Interviewer: The target is a polymerase nucleotidyl transferase domain-containing protein from Bacteroidota, possibly just one domain of it.

Its sequence is: MIEKSIILGLILKIANSINPDKIFLIGSYASGNANNDSDIDLLVIKETKEPKYKRSIEIQRLLIGTKLPVDVVVYTNEEFEKEKNKNYSFVNVAIQDAQLMYERK

The starting antibody Fv, with each chain numbered sequentially, is: VH: QVQLVQSGAEVKKPGSSVKVSCKVSGGSFLDRAINWVRQAPGQGLEWMGRIFPLSGVTNYAQKFQGRVTITADESTSTAYMELSSLRSEDTAVYYCARGLSKNRLDIWGQGTMVTVSS VL: DIQMTQSPSSLSASVGDRVTITCQASQDIGNWLNWYQHKPGKAPNLLISDASTLQTGVPSRFSGSGSGTHFTFTISSLQPEDIATYYCQHGYFTPPYTFGQGTKLEIK

Computed backbone of the complex, before any changes:
């Protein structure tokens, strides 16, 4: 299990580097069901012109030295709003137990 | 099994501040958001704000922005709501409540009466 | 902000009556709608989540339906202990998670 302080440090590192609108903790760490094999799953809300498959590259490069098992997906606000009411969409499922970890003021 | 126990009733003068506590027992403090809801006499329920204890991130209703501060203390498993610049219309029962998925409020504190009078 | 409008603001009914309360959201909130019962001197009590999911220990005479912007709460056969004020509340993504103004239910 990865400690709370490590997760918080990770969130701040991402936030300071890419200036997102929001970062959510999702998956087993968000629901309290994490075990030793669990990844840290993050949903990042950031305006970008990049296609989805490229958006996480910058963040993964930022985190490579940490050796932490982090999964990151990046959505724009428009994509997030569109998907959140679609039953069984990734966003709809992921956000139900998500914890808001960062929000730009 | 999970309980939210709030601090006792308070009487305050206009212009002062109040800080209400909400202790979480019988469950993990870090796993759920803590919400604050009030009810003034003769009025409905009014959502004030919330905190995610894990991150410390807060959200406030616009009506209370600038006057409300919600905090969490992991070491005591206690959330706090502080409301400043009190007015007579802030007289209300103040509740804390645990938030679950889709922001439903499943477990509530017993309520704290705050009376603002000169 | 999402506005929640309940109807009626109060109603009076006899034991055994079917009671219906409606709630309208100012925008589509899917099924992110909760119903609460609030009795004087007690904390609010969550009865229904996800528009229609009955909470554990809540009597089956309570039910909810709807999605999008229009929602209905029903008591199939009113009991004396059902005297309370009932509130809808949305939990849709962006706070504030506002309540309807409430419906005060009285027994004739």
């Amino acid at each position: 299990m990865i400690e709370k302080s490590i997760i918080l440090g990770l969130i701040l590192k991402i936030a300071n580097s890419i200036n997102p609108d929001k970062i959510f903790l999702i998956g087993s760490y968000a629901s309290g069901n994490a075990n030793n094999d669990s990844d840290i799953d993050l949903l990042v809300i950031k305006e970008t012109k990049e296609p989805k498959y490229k958006r996480s590259i910058e963040i993964q490069r930022l985190l490579i030295g940490t050796k932490l098992p982090v999964d990151v997906v990046v959505y724009t606000n428009e994509e997030f709003e569109k998907e959140k009411n679609k039953n069984y969409s990734f966003v709809n499922v992921a956000i139900q137990d998500a914890q808001l970890m960062y929000e730009r003021k | 099994q999970v309980q939210l126990v709030q601090s006792g009733a308070e009487v305050k003068k206009p212009g002062s501040s109040v800080k209400v506590s909400c202790k979480v027992s019988g469950g993990s403090f870090l796993d759920r958001a803590i919400n604050w809801v009030r009810q003034a006499p003769g009025q409905g329920l009014e959502w004030m704000g919330r905190i995610f204890p894990l991150s410390g991130v807060t959200n406030y209703a616009q009506k209370f922005q600038g006057r409300v501060t919600i905090t969490a203390d992991e070491s005591t498993s206690t959330a706090y709501m502080e409301l400043s610049s009190l007015r007579s219309e802030d007289t209300a029962v103040y509740y804390c409540a645990r938030g679950l998925s889709k922001n439903r409020l499943d477990i509530w504190g017993q309520g704290t009466m705050v009376t603002v009078s000169s | 902000d999402i506005q929640m409008t309940q109807s009626p603001s109060s109603l009076s009914a006899s034991v055994g009556d079917r009671v219906t309360i409606t709630c309208q959201a100012s925008q589509d909130i899917g099924n992110w709608l909760n119903w609460y019962q609030h009795k004087p001197g007690k904390a609010p009590n969550l009865l229904i989540s996800d528009a229609s999911t009955l909470q554990t220990g809540v009597p089956s005479r309570f039910s909810g339906s709807g999605s999008g912007t229009h929602f209905t709460f029903t008591i199939s056969s009113l009991q004396p202990e059902d005297i309370a004020t009932y509130y809808c509340q949305h939990g849709y993504f962006t706070p504030p998670y506002t309540f309807g103004q409430g419906t005060k239910l009285e027994i004739k």

Designer: All the structures and binding outcomes we discuss are computational predictions, not measurements.

Interviewer: What happens with heavy D31F, in CDR-H1?

Designer: Predicted binding is reduced. Heavy Asp31 only grazes the target's Ala30, Gly32 and Gln99, yet with phenylalanine there the antibody has no reliable placement. A large hydrophobic ring may be a poor fit for this spot.

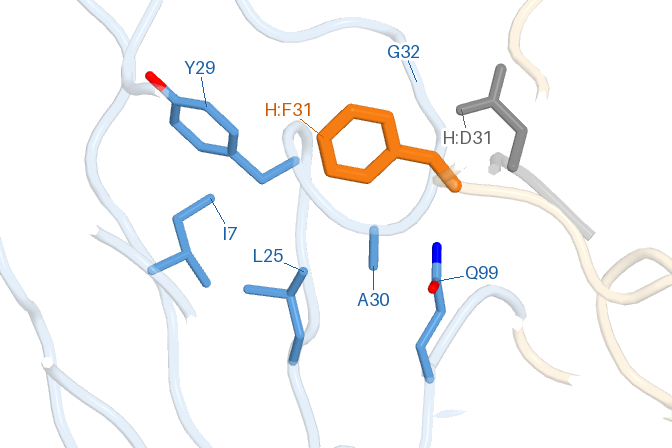
Heavy D31F near target Ala30, Gly32 and Gln99, with the old side chain gray, the new one orange and target residues blue. Each close-up shows one of several predicted models, with close polar atoms joined by dashes; only those that persist from model to model count as bonds in the text.

Interviewer: And heavy N59F, in CDR-H2?

Designer: That candidate is predicted to bind worse. Heavy Asn59 hydrogen-bonds to the target's Glu103, which phenylalanine cannot do, and the binding arrangement becomes uncertain. A carboxylate probably needs a polar partner here.

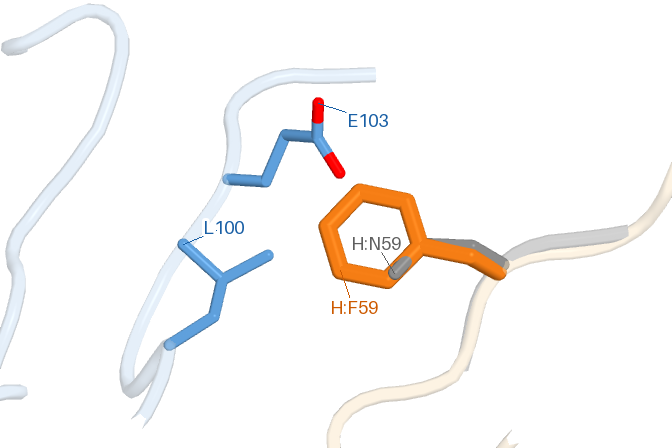
Heavy N59F laid onto the parent's pose, beside target Leu100 and Glu103.

Interviewer: What about heavy D31L?

Designer: Predicted affinity decreases. Aspartate's light touch on target Ala30, Gly32 and Gln99 again gives way to an unresolved complex. Leucine has no ring, so the trouble may be added bulk or the lost carboxylate.

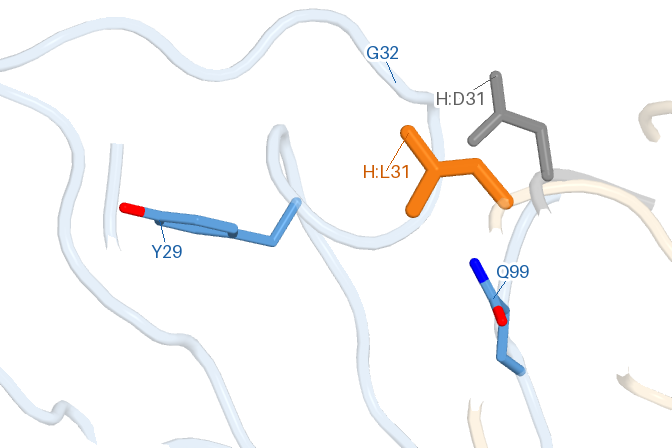
Heavy D31L with target Tyr29, Gly32 and Gln99.

Interviewer: How does light I29E, in CDR-L1, fare?

Designer: It is predicted to bind far better. Light Ile29 has no lasting contact with the target, whereas glutamate forms a salt bridge with its helical Lys84. Light Tyr92 loses a hydrogen bond to target Asn85, but heavy Ser101 gains hydrogen bonds to the backbone of target Ile95, Gln96 and Asp97. Pairing the charges may help seat the whole antibody. This candidate becomes the parent.

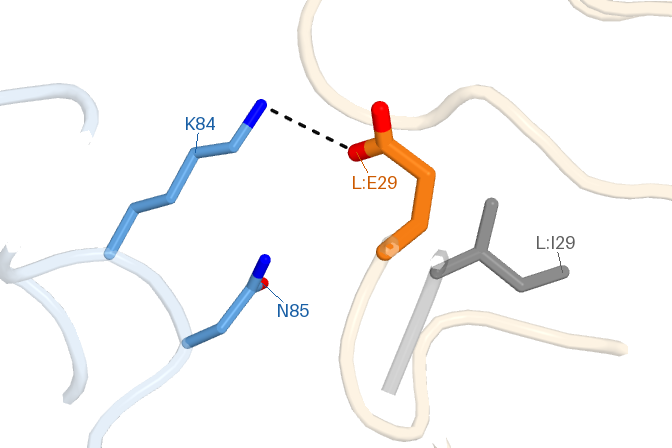
Light I29E with target Lys84 and Asn85.

Interviewer: What does heavy S55G do in CDR-H2?

Designer: Predicted affinity decreases sharply. Heavy Ser55 hydrogen-bonds to the backbone of target Leu100 and rests against Met101, both in a strand. Glycine removes the hydroxyl and makes the loop more flexible, and no dependable pose emerges.

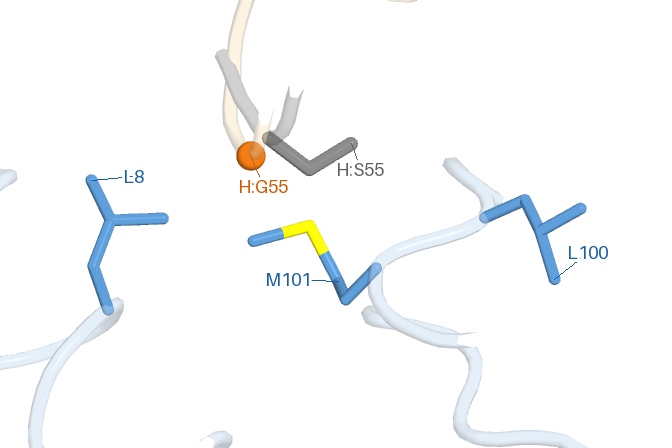
Heavy S55G laid onto the parent's pose, near target Leu8, Leu100 and Met101.

Interviewer: And heavy P53I, in the same loop?

Designer: It is predicted to bind much worse. Both proline and isoleucine merely brush the target's Lys4, and the backbone of heavy Asp31 even gains a hydrogen bond to target Gln99. The contacts don't explain the drop, though proline's rigidity may help shape the loop.

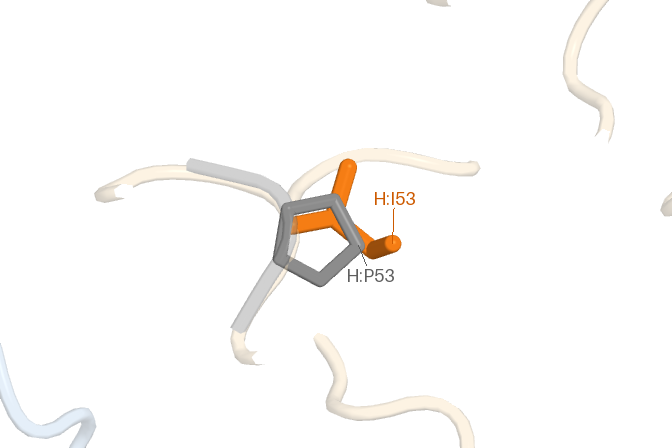
Heavy P53I, with no target residue close enough to be drawn.

Interviewer: What comes of heavy D31N?

Designer: Predicted binding is reduced. Asparagine keeps the same faint contact with target Ala30, Gly32 and Gln99, while heavy Ser101 loses its hydrogen bond to the backbone of target Asp97. Since asparagine is about the size of aspartate, the charge itself may matter.

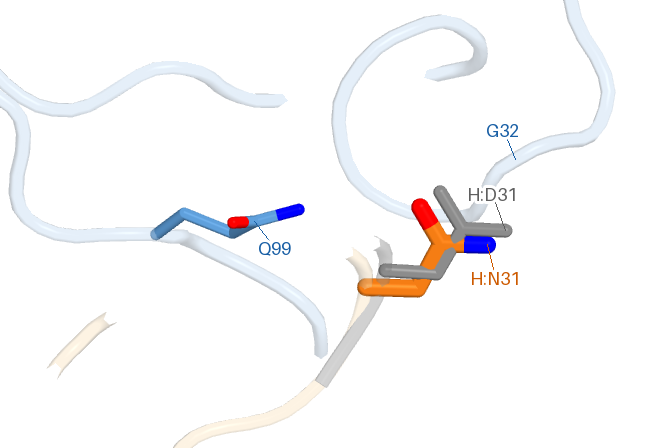
Heavy D31N with target Gly32 and Gln99.

Interviewer: What about light N31L, in CDR-L1?

Designer: Predicted binding is improved. Light Asn31 makes no consistent contact, but leucine settles against Asn87 in a target loop. Heavy Leu54 also gains packing with target Gln99, and light Trp32 hydrogen-bonds to the backbone of target Lys84. A compact nonpolar side chain seems to make this edge fit more closely. The new parent carries both light I29E and N31L.

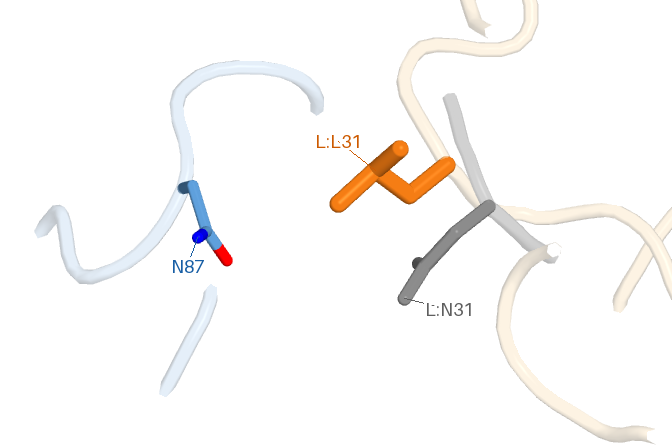
Light N31L with target Asn87.

Interviewer: How does heavy D31Y do on that parent?

Designer: Predicted affinity decreases steeply. Aspartate skims target Ala30, Ser31, Gly32 and Gln99, while tyrosine leaves the docking in doubt. Like phenylalanine, leucine and asparagine, it removes the negative charge, and its bulk may add to the cost.

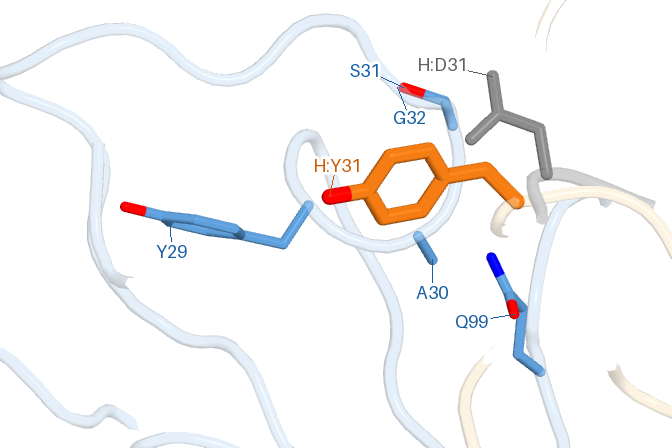
Heavy D31Y with target Ala30, Ser31, Gly32 and Gln99.

Interviewer: And heavy R50K, in CDR-H2?

Designer: That one is predicted to bind far worse. Heavy Arg50 hardly reaches the target's Leu100, yet lysine yields no trustworthy complex despite keeping the charge. So faint a contact can't account for that; arginine may support the antibody's own loops.

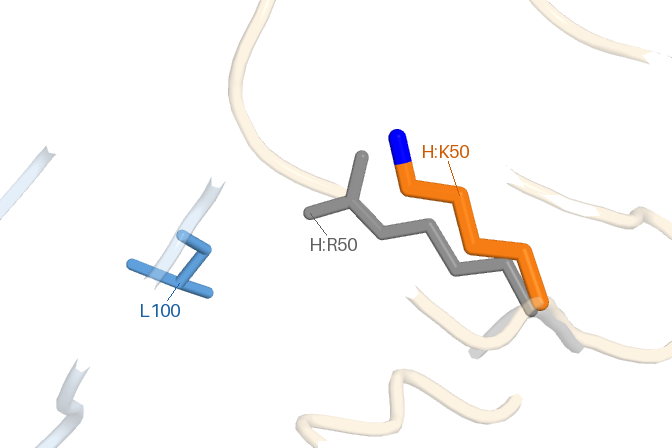
Heavy R50K laid onto the parent's pose, near target Leu100.

Interviewer: What happens with heavy S55V?

Designer: Predicted binding is greatly reduced. Valine could in principle pack against target Met101, but it cannot replace serine's hydrogen bond to the Leu100 backbone, and the pose becomes uncertain. Glycine and valine both lack the hydroxyl, which points to that bond as the important feature.

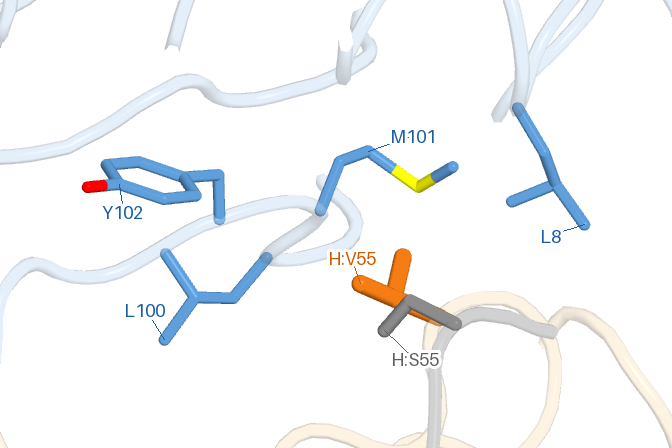
Heavy S55V laid onto the parent's pose, near target Leu100, Met101 and Tyr102.

Interviewer: How about heavy K102R, in CDR-H3?

Designer: Predicted affinity decreases by a wide margin. Heavy Lys102 hydrogen-bonds to the target's helical Gln96, and with arginine the antibody finds no convincing position. The charge is the same, so the broader guanidinium group may not fit against this helix.

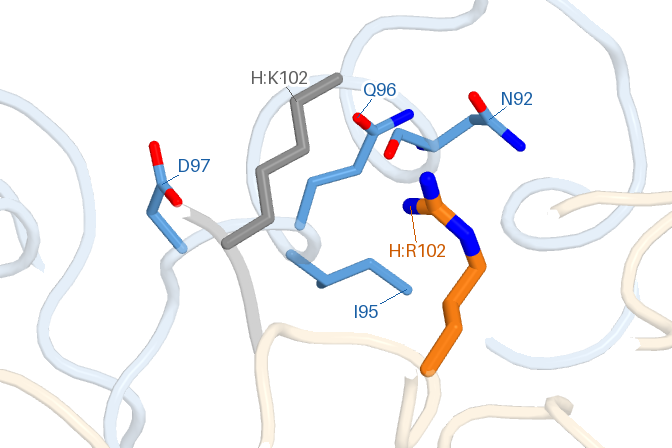
Heavy K102R laid onto the parent's pose, beside target Ile95, Gln96 and Asp97.

Interviewer: What does light L31Y do?

Designer: It is predicted to bind worse. Tyrosine keeps leucine's packing against target Asn87 and adds a hydrogen bond to it, so the contacts alone don't explain the result. An exposed hydrogen bond competes with water and may be worth little. Leucine stays.

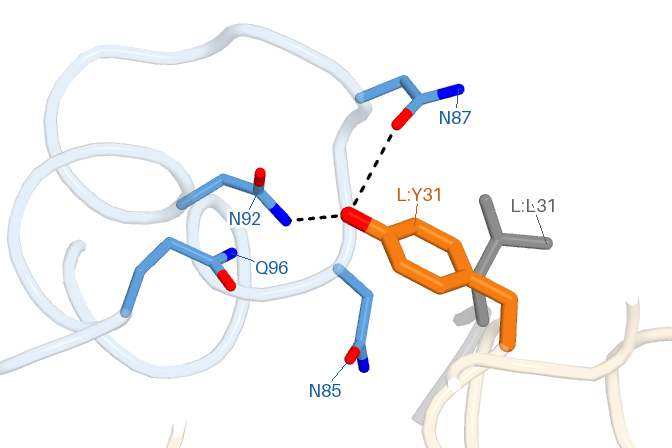
Light L31Y with target Asn85, Asn87 and Asn92.

Interviewer: And its neighbor, light W32Q?

Designer: Predicted binding is reduced. Light Trp32 hydrogen-bonds to the target's Lys84 backbone and Asn85, and lies against Ile95 and Gln96. Glutamine holds none of these contacts. Light Glu29 picks up a hydrogen bond to target Asn85, but that apparently cannot replace a broad ring offering both packing and polar contact.

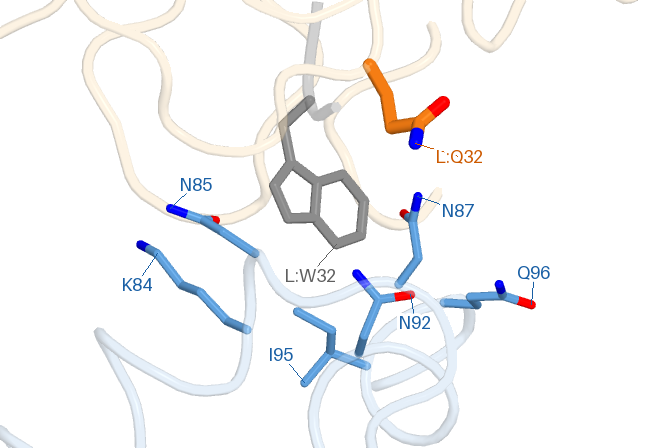
Light W32Q with target Lys84, Asn85, Ile95 and Gln96.

Interviewer: What about light F93D and P95D together, in CDR-L3?

Designer: Predicted affinity increases. Light Phe93 packs against target Phe24 and Ile95, and Asp93 gives that up. Light Pro95 has no stable contact, while Asp95 forms a salt bridge with target Lys84.

In CDR-H3, heavy Lys102 gains a salt bridge with target Asp97, and heavy Asn103 hydrogen-bonds to the backbone of target Ile95 and packs against Gln96. The new charge pairs plausibly outweigh the lost packing, but neither substitution can be credited alone. Both go into the parent.

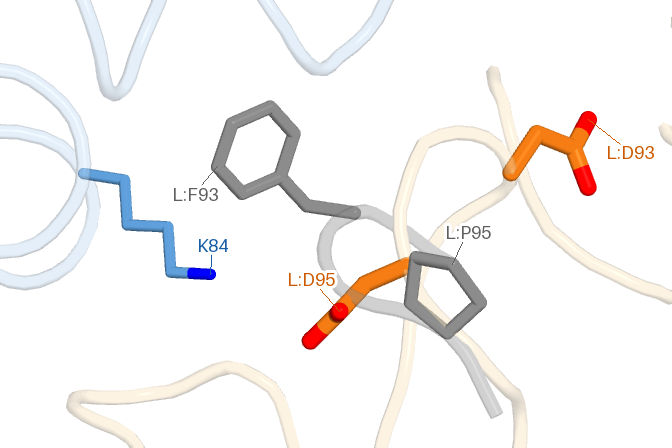
Light F93D and P95D near target Lys84, with the old binder laid onto the new pose.

Interviewer: How does heavy R32Q, in CDR-H1, fare?

Designer: It is predicted to bind much worse. Heavy Arg32 hydrogen-bonds to the backbone of target Ala30 and forms a salt bridge with Asp97, and the shorter, neutral glutamine does neither. Heavy Lys102 also loses its bridge to Asp97, and heavy Asn103 its hydrogen bonds to the target backbone at Ile95 and Gln96. Arginine seems to steady this whole patch.

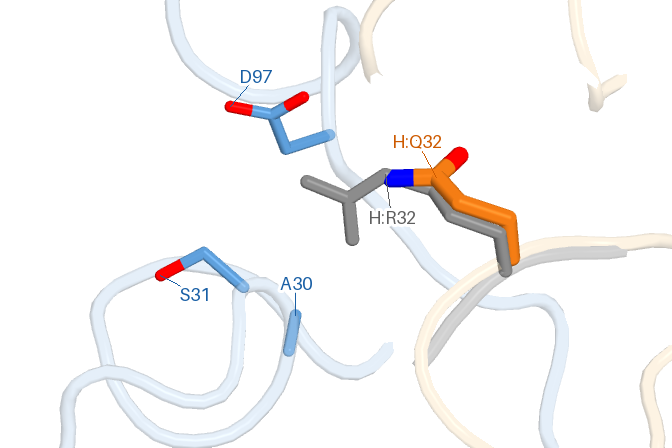
Heavy R32Q with target Ala30, Ser31 and Asp97.

Interviewer: And heavy N103I, in CDR-H3?

Designer: Predicted affinity decreases. Isoleucine keeps the backbone-to-backbone hydrogen bond and packing with target Gln96. It loses asparagine's hydrogen bonds to the backbone of target Ile95 and Ala98, along with the packing against Asp97, and heavy Lys102 loses its salt bridge. The exposed backbone here likely needs a polar side chain.

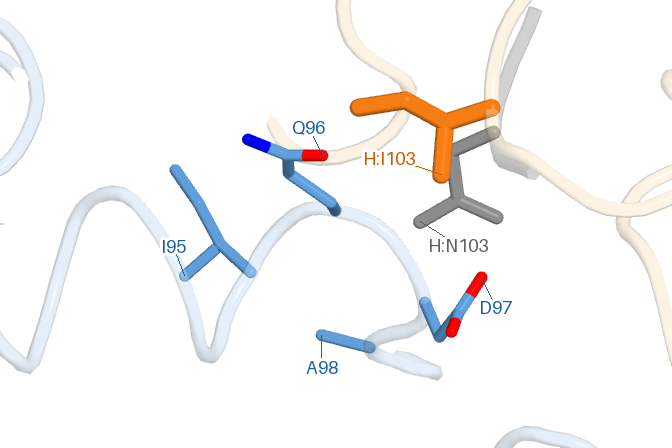
Heavy N103I with target Ile95, Gln96, Asp97 and Ala98.

Interviewer: What happens with heavy R32N?

Designer: Predicted binding is sharply reduced. Asparagine sustains neither of arginine's contacts with target Ala30 and Asp97. The heavy Lys102 salt bridge goes too, as do heavy Asn103's backbone bond and packing with target Gln96. Taken with glutamine, this suggests that polarity is not enough without reach and positive charge.

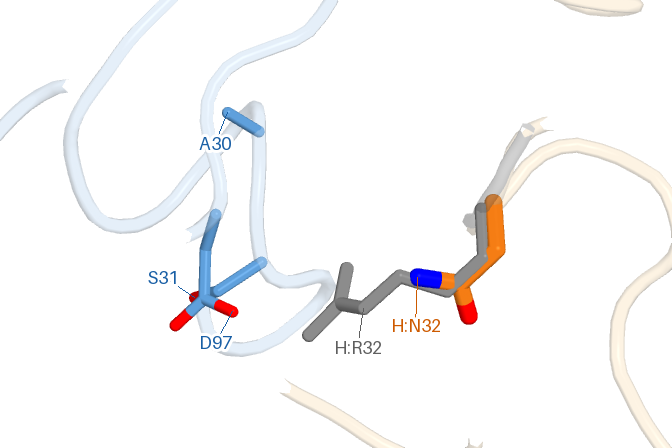
Heavy R32N with target Ala30, Ser31 and Asp97.

Interviewer: Which design comes out best overall?

Designer: The one with light I29E, N31L, F93D and P95D and the original heavy chain. It is predicted to bind far better than the start, with a confidently modelled interface. In it, light Asp95 pairs with target Lys84, and the earlier bridge from light Glu29 no longer appears.

Its sequence is: VH: QVQLVQSGAEVKKPGSSVKVSCKVSGGSFLDRAINWVRQAPGQGLEWMGRIFPLSGVTNYAQKFQGRVTITADESTSTAYMELSSLRSEDTAVYYCARGLSKNRLDIWGQGTMVTVSS VL: DIQMTQSPSSLSASVGDRVTITCQASQDEGLWLNWYQHKPGKAPNLLISDASTLQTGVPSRFSGSGSGTHFTFTISSLQPEDIATYYCQHGYDTDPYTFGQGTKLEIK

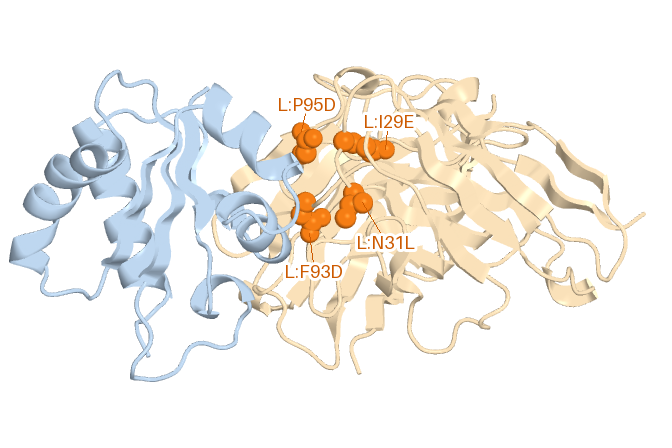
The final complex, with the target pale blue, the binder pale orange and side chains that differ from the start as orange spheres.

Interviewer: So what does this target want from a binder?

Designer: The predictions favor complementary charges: a light-chain acid facing target Lys84, and heavy Arg32 and Lys102 facing target Asp97. Heavy Glu74, in the framework, also pairs with target Lys4, though no candidate tests it.

They favor small polar side chains where the target exposes its backbone, with heavy Ser55 at Leu100 and heavy Asn103 at Ile95 and Ala98, and likewise heavy Asn59 beside target Glu103. Packing comes from heavy Phe52, Leu54 and Val57 along the target strand from Gln99 to Met101, from light Trp32 against target Ile95 and Gln96, and from a compact light Leu31 at target Asn87.

They disfavor replacing those hydrogen-bonding side chains with hydrophobic ones, removing the charge from heavy Asp31 or Arg32, and trading light Trp32 for a smaller polar residue. Swapping arginine and lysine at heavy 50 or 102 is costly in the models, as is replacing heavy Pro53 with isoleucine, so neither a similar charge nor a faint contact makes a position safe to change.